User: The target is a DUF6876 domain-containing protein: MQENIKQELEENLPNFHGTENYYRHSIGNFIYTDGVKYLAEKAQCYWLLDVVGSYQYLEEVKKVPFQLWELITEKDQTAVVTMKEDSDMPDIIKQKLPYTDFPLEKIRLYLVDNVLMLTSEY

The starting binder is a nanobody: QVQLVESGGGLVQAGGSLRLSCAASGSTFSVNYVGWYRQAPGKQRELVAAIYISGGTEYADSVKGRFTISRDNAKNTVYLQMNSLKPGDTAVYYCNLIEFGTPSSPEYWGQGTQVTVSS

Here is the predicted structure of the unmutated complex.
């Protein structure tokens, strides 16, 4: 696995506290922050934004005003993407991934008022 | 690697129906998106319909109410049911599939199937 990329992400992701720009993601028609753009480019994970967006076409997801999205990876390179209303709530979405090369064990994102952001940007 | 084969195109009179199939082979573990696009001579390729891993769907305004996209996961196949066909629907129809989970976000296109709607 790419230890340099993982360490760089871990060092830089917490430094995003707000955003200067917003970017449009067509699948799911949401916008995202500078921090999410950094993550997507550095971790090469625009596909994760596609997963989030794909679920916005479901009413049971779209109606949830605060969406807590997580990607959790395993050492065997399997992963799961989940969405819930709060950290202590049951999963509304659980999407299993049979393979990913995402460099972190876990990443959490918030989709709030149609804005996808890092937790540090909330 | 994924290969896509479209079928079901042909010649049909206006008002008729066709069902297009897009059969995927190879690894499809992380299919996020399957879309149907069409391209008429001299025109840009345009999205017709899409179905996402979630089951959510999207349609071009010009086909809403007439076309229906669906998928059969057991057959690894996506369908486009086209009803009330008009001469303006004449085009080559292409299947597009996007995987996720990797940096390249592999995108695959079929060879296309011709749909011709006669007046």
């Amino acid at each position: 696995m790419q230890e340099n990329i993982k360490q760089e992400l871990e060092e830089n992701l917490p430094n995003f506290h707000g955003t200067e720009n917003y970017y449009r993601h067509s699948i799911g028609n949401f916008i995202y922050t500078d921090g999410v753009k950094y993550l997507a480019e550095k971790a090469q994970c625009y596909w994760l934004l596609d997963v989030v967006g794909s679920y916005q076409y479901l009413e049971e997801v779209k109606k949830v005003p605060f969406q807590l999205w997580e990607l959790i990876t395993e050492k065997d390179q399997t992963a799961v993407v989940t969405m819930k209303e709060d950290s202590d709530m049951p999963d509304i979405i659980k999407q299993k991934l049979p393979y990913t090369d995402f460099p972190l064990e876990k990443i959490r994102l918030y989709l709030v008022d149609n804005v996808l952001m890092l937790t540090s940007e909330y | 690697q994924v290969q896509l084969v479209e079928s079901g195109g042909g010649l049909v009179q206006a008002g008729g129906s066709l069902r297009l199939s897009c059969a995927a082979s190879g690894s499809t573990f992380s299919v996020n998106y399957v879309g149907w696009y069409r391209q008429a001579p001299g025109k840009q390729r345009e999205l017709v319909a899409a179905i996402y891993i979630s089951g959510g769907t999207e349609y071009a305004d010009s086909v809403k109410g007439r076309f229906t996209i669906s998928r059969d996961n057991a057959k690894n196949t996506v369908y486009l049911q086209m009803n009330s066909l008009k001469p303006g629907d004449t085009a080559v129809y292409y299947c597009n599939l996007i995987e996720f989970g990797t940096p390249s976000s592999p995108e695959y296109w079929g060879q296309g199937t011709q749909v011709t709607v006669s007046s």

Where do they meet?

Advisor: The site spans target helix residues W47, D50, V51, S54, Y55, Y57 and E60, a strand including I92 and Q95, and loop residues such as L58 and P98 to D101. Numbering is sequential along each chain, with no antibody scheme. All structures are predicted, and each effect comes from comparing computed interfaces rather than from measurement.

User: What do G56->R and E58->S do in CDR2?

Advisor: Binder G56 only grazes target Y57 and L58, while binder E58 hydrogen-bonds to that tyrosine. The variant ranks better and becomes the baseline. In a shifted pose, R56 forms a salt bridge with target E60 and a hydrogen bond to the target's I92 backbone, and S58 bonds to the target's Y57 backbone. The charge pairing plausibly helps, though neither mutation is isolated.

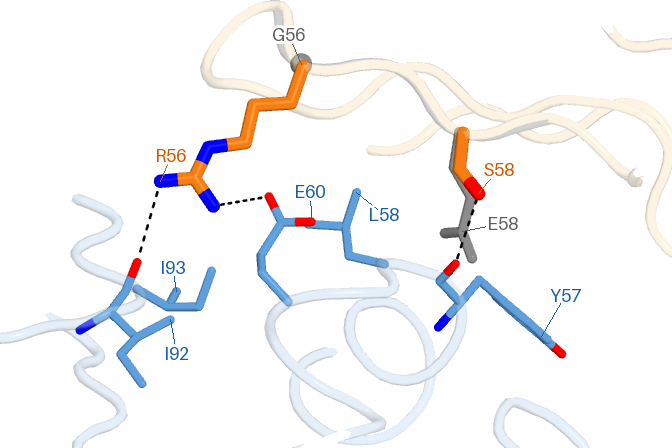
G56->R and E58->S near target Y57, E60 and I92, with the old binder laid onto the new pose, old side chains gray, new ones orange and target residues blue. Only one of the repeated predictions is pictured each time, with dashes for its possible hydrogen bonds; the text follows the consensus of the predictions, so the two can differ.

User: What about V31->S in CDR1?

Advisor: Binder V31 has no consistent target contact. The mutation is predicted to be deleterious, so valine stays. Serine rests against target P98, which does not explain the decline.

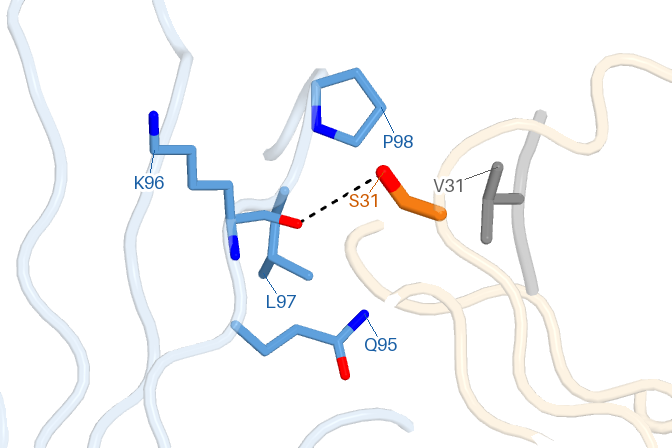
V31->S near target Q95 to P98.

User: And Y52->H with F100->L?

Advisor: In CDR2, Y52 hydrogen-bonds to the target's S54 backbone and lies against target S54, Y55 and L58. In CDR3, F100 contacts target D50, V51 and Q95. This variant ranks far worse and is dropped. It cannot be placed reliably on the target, so lost packing from two smaller side chains is only a guess.

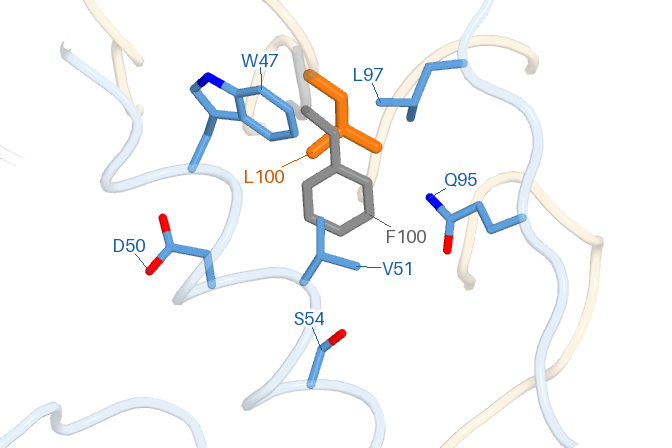
F100->L near target D50, V51 and Q95.

User: How do E99->W and G101->Y fare in CDR3?

Advisor: Binder E99 brushes target W47, and the binder's G101 backbone hydrogen-bonds to target T100 and D101. The result is a far poorer predicted binder, leaving the baseline unchanged. No dependable pose emerges. Two bulky rings may be incompatible with the loop's close backbone approach.

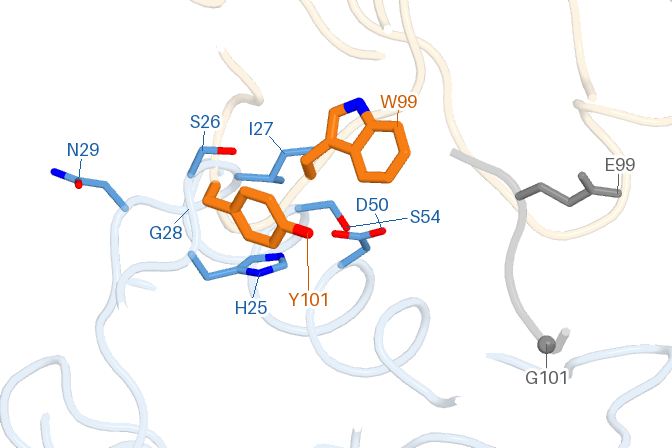
E99->W and G101->Y laid onto the earlier design's pose, near target I27, D50 and S54.

User: What happens with Y33->F and I53->S?

Advisor: Y33 in CDR1 leans on target S54, and I53 in CDR2 on target Q95. Together the mutations are predicted to boost binding greatly, and both are kept. F33 contacts target S54 and Y57, while S53 hydrogen-bonds to target Q95. A nonpolar ring may suit the neighboring tyrosine, and a small hydroxyl the glutamine's amide, but their shares are unknown.

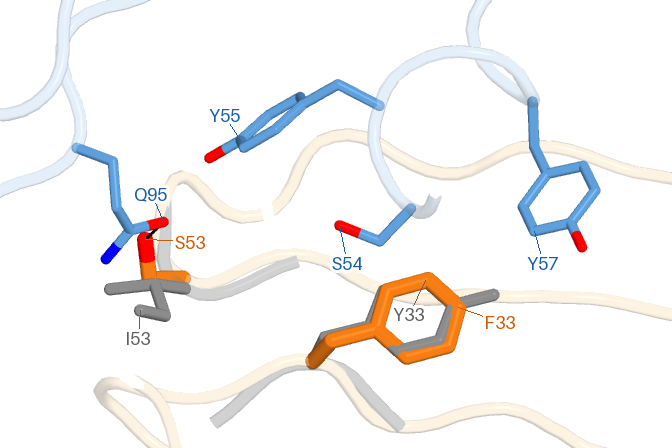
Y33->F and I53->S near target S54, Y57 and Q95.

User: What if binder V31->S comes with S54->D?

Advisor: The binder's V31 backbone now hydrogen-bonds to target Q95, while its S54, in CDR2, has no regular partner. The pair ranks better and joins the baseline. S31 keeps that bond and D54 gains no lasting contact, so the contacts offer no explanation. V31->S alone ranks worse, but on a different baseline, so D54 cannot simply take the credit.

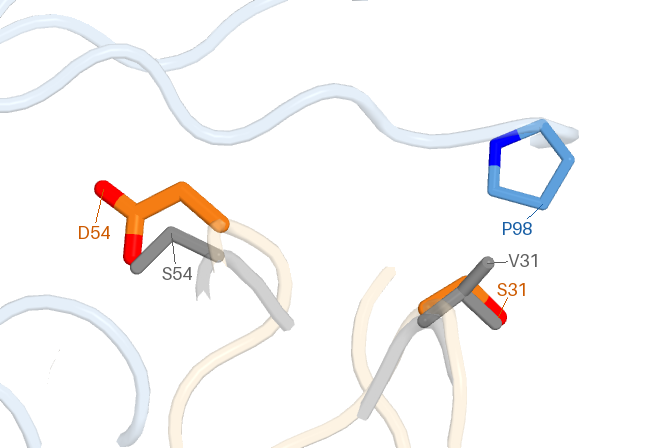
Binder V31->S and S54->D, with target P98.

User: How about Y52->I and T102->S?

Advisor: Binder Y52 bonds to the target's S54 backbone amid its packing contacts, and T102 in CDR3 sits against target Y99. The pair is predicted to destabilize the complex substantially and is discarded. I52 retains the packing partners but has no hydroxyl for the bond, and S102 merely skims target W47. Hydrogen bonds from binder R56 to target I92 and binder G101 to target W47 also vanish, suggesting both loops are disturbed.

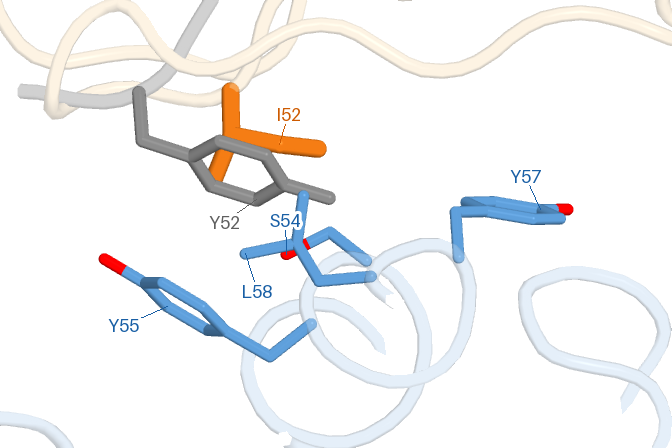
Y52->I near target S54, Y55 and L58.

User: And S31->A with T102->Q?

Advisor: Binder S31 bonds through its backbone to target Q95, and binder T102 touches target Y99. This is a poorer predicted binder, so the baseline stands. A31 contacts target P98 without the bond, and Q102 only grazes target Q44 and W47. Either lost interaction could matter, as could the loss of binder G101's bond to target W47.

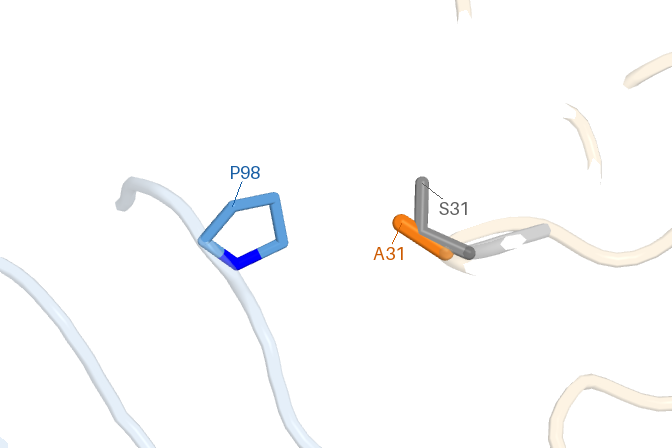
S31->A beside target P98.

User: What does Y52->T do alone?

Advisor: Binder Y52 covers target S54, Y55 and L58 and bonds to that serine's backbone. Threonine is predicted to diminish binding and is not kept. It contacts only target Y55 and L58, and binder S31 and S58 lose hydrogen bonds too. Its side chain is probably too short to put a hydroxyl where tyrosine does.

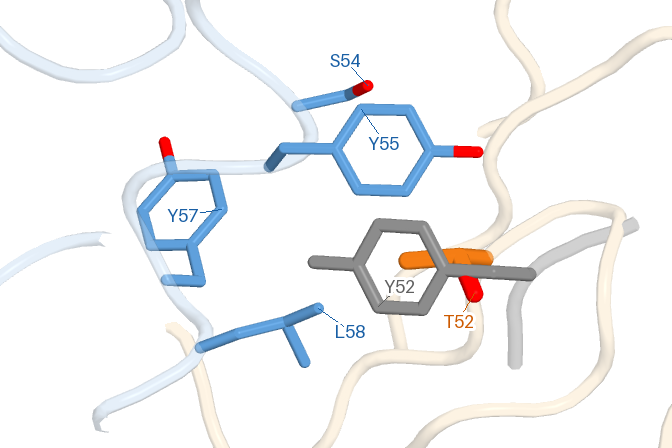
Y52->T near target S54, Y55 and L58.

User: What about F29->S and T102->P?

Advisor: F29 in CDR1 has no persistent contact, while binder T102 rests on target Y99. The combination is predicted to be neutral, and the baseline stays. S29 brushes target P98, and P102 meets target W47, Y99, T100 and D101. Losses elsewhere, including binder G101's bond to target W47, may offset that broader packing.

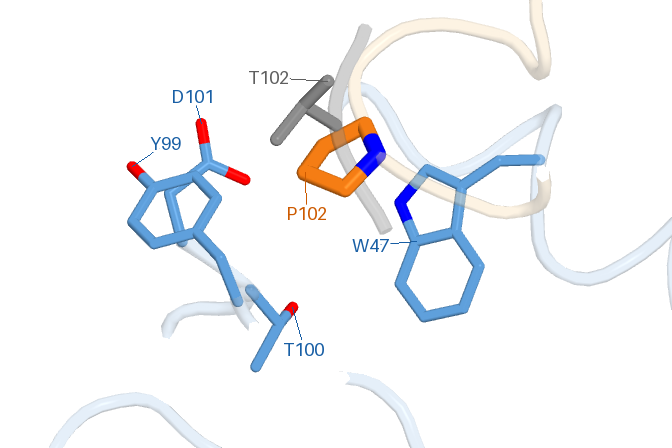
T102->P near target W47 and Y99 to D101.

User: And P106->K in CDR3?

Advisor: Binder P106 makes no sustained target contact. The mutation is predicted to be beneficial and is carried forward. Lysine makes none either, so any effect is presumably indirect, perhaps through loop flexibility or charge.

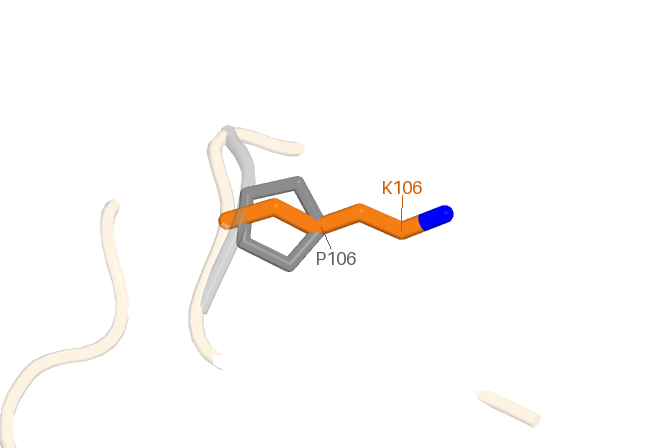
P106->K, with no target residue close enough to draw.

User: How does I98->Y fare?

Advisor: I98 in CDR3 lies against target I27 and D50. The variant ranks worse, so isoleucine remains. Tyrosine keeps both partners, and binder F33 and S105 even gain packing. The contacts do not account for the result, though the larger ring may fit less comfortably.

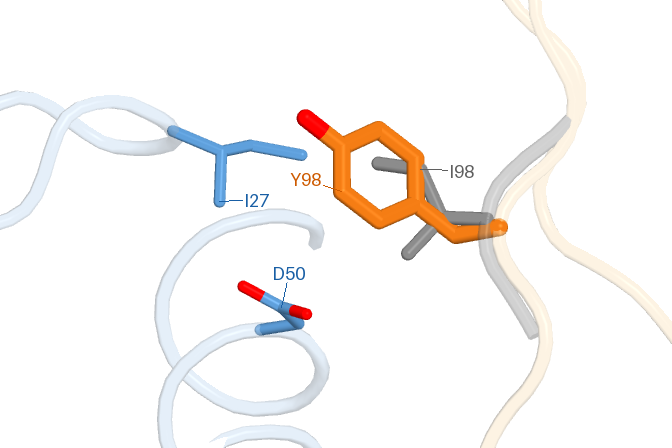
I98->Y beside target I27 and D50.

User: What do F33->V and G101->N do?

Advisor: Binder F33 contacts target S54 and Y57, and the binder's G101 backbone bonds to target T100. The pair is predicted to diminish binding sharply and is dropped. V33 scarcely reaches target S54, and N101 loses the bond, only skimming target W47. Losing the ring, glycine's backbone freedom or both may be responsible.

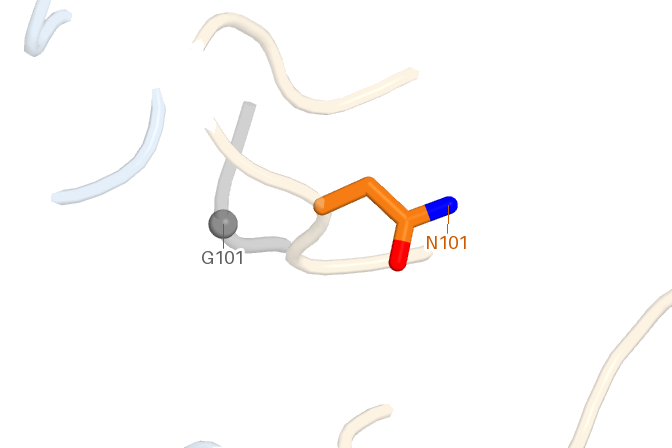
G101->N, with the old binder laid onto the new pose and no target residue close enough to draw.

User: What about S53->Y?

Advisor: Binder S53 hydrogen-bonds to target Q95. The variant ranks about the same, and serine stays. Tyrosine lies along target Q95 and K96, so packing may compensate for the missing bond.

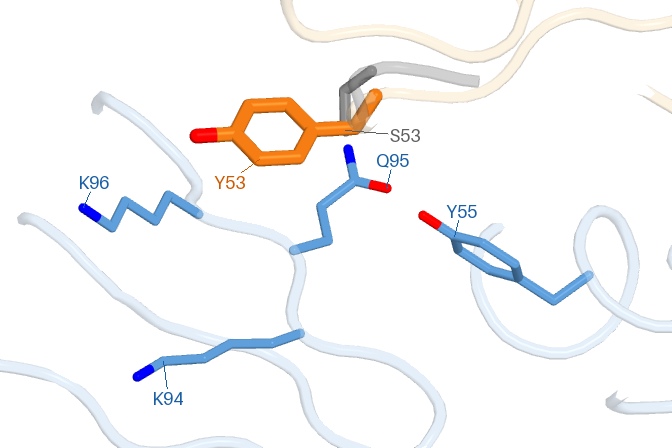
S53->Y near target Y55, Q95 and K96.

User: And E99->F with T102->Y?

Advisor: Binder E99 lightly touches target W47, and binder T102 contacts target Y99. This variant ranks far worse and is set aside. F99 finds no stable partner, Y102 still meets target Y99, and binder S31 loses its bond to target Q95, although binder S105 gains one to target D50. These changes hardly explain so large a drop.

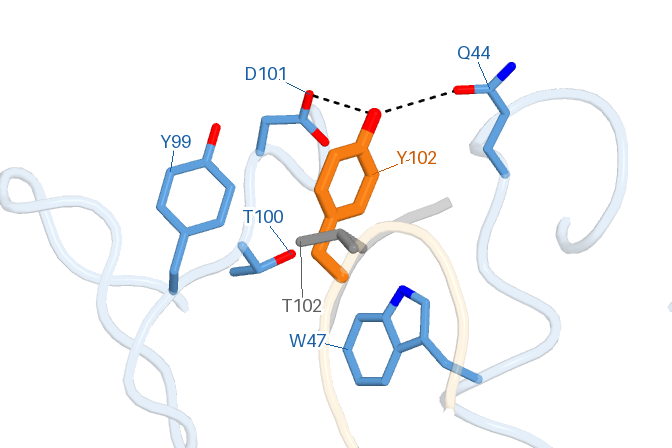
T102->Y near target Q44, W47 and Y99.

User: What happens with Y52->K?

Advisor: Binder Y52 bonds to the target's S54 backbone and nestles against target S54, Y55 and L58. Lysine gives a far poorer predicted binder, so tyrosine stays. K52 hydrogen-bonds to both backbone and side chain of target S54 and still touches target Y55, but loses L58. Hydrogen bonding apparently cannot replace the ring, and a charge may be costly among these largely nonpolar neighbors.

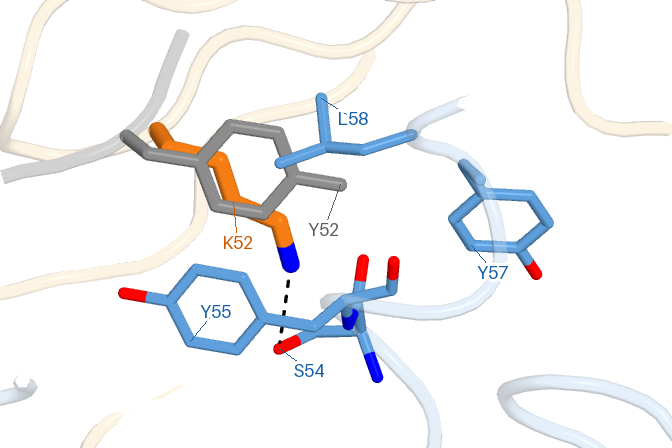
Y52->K near target S54, Y55 and L58.

User: Which design is best overall?

Advisor: The baseline carrying V31->S, Y33->F, I53->S, S54->D, G56->R, E58->S and P106->K ranks far better than the start, with a confidently predicted interface. Its sequence is: QVQLVESGGGLVQAGGSLRLSCAASGSTFSSNFVGWYRQAPGKQRELVAAIYSDGRTSYADSVKGRFTISRDNAKNTVYLQMNSLKPGDTAVYYCNLIEFGTPSSKEYWGQGTQVTVSS

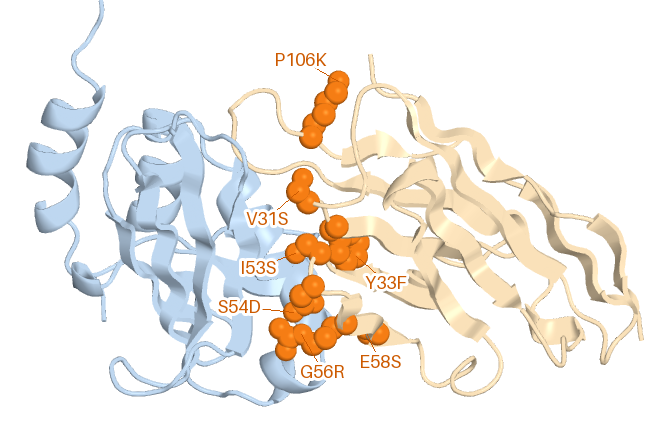
The whole final complex, with the target pale blue, the binder pale orange and side chains that differ from the start as orange spheres.

User: What does this target want from a binder?

Advisor: The predictions favor aromatic rings against the target's S54 to L58 stretch: binder F33 and, most clearly, Y52, which combines packing with a hydrogen bond. They also favor binder R56 opposite target E60, and small polar side chains at binder 53 and 58 for target Q95 and the Y57 backbone, although 53 tolerates tyrosine. Support for F33, S53, R56 and S58 comes from paired mutations.

In CDR3, the favored arrangement has I98 against target I27 and D50, F100 against target D50, V51 and Q95, G101 bonding to target T100, and a compact threonine or proline at 102 beside target Y99. Lysine is preferred to proline at binder 106 despite lacking a steady contact.

The predictions argue against replacing binder Y52 or enlarging I98 to tyrosine and, less directly, against replacing G101 or putting bulky rings at 99 and 102. Extra contacts alone do not ensure a better predicted binder.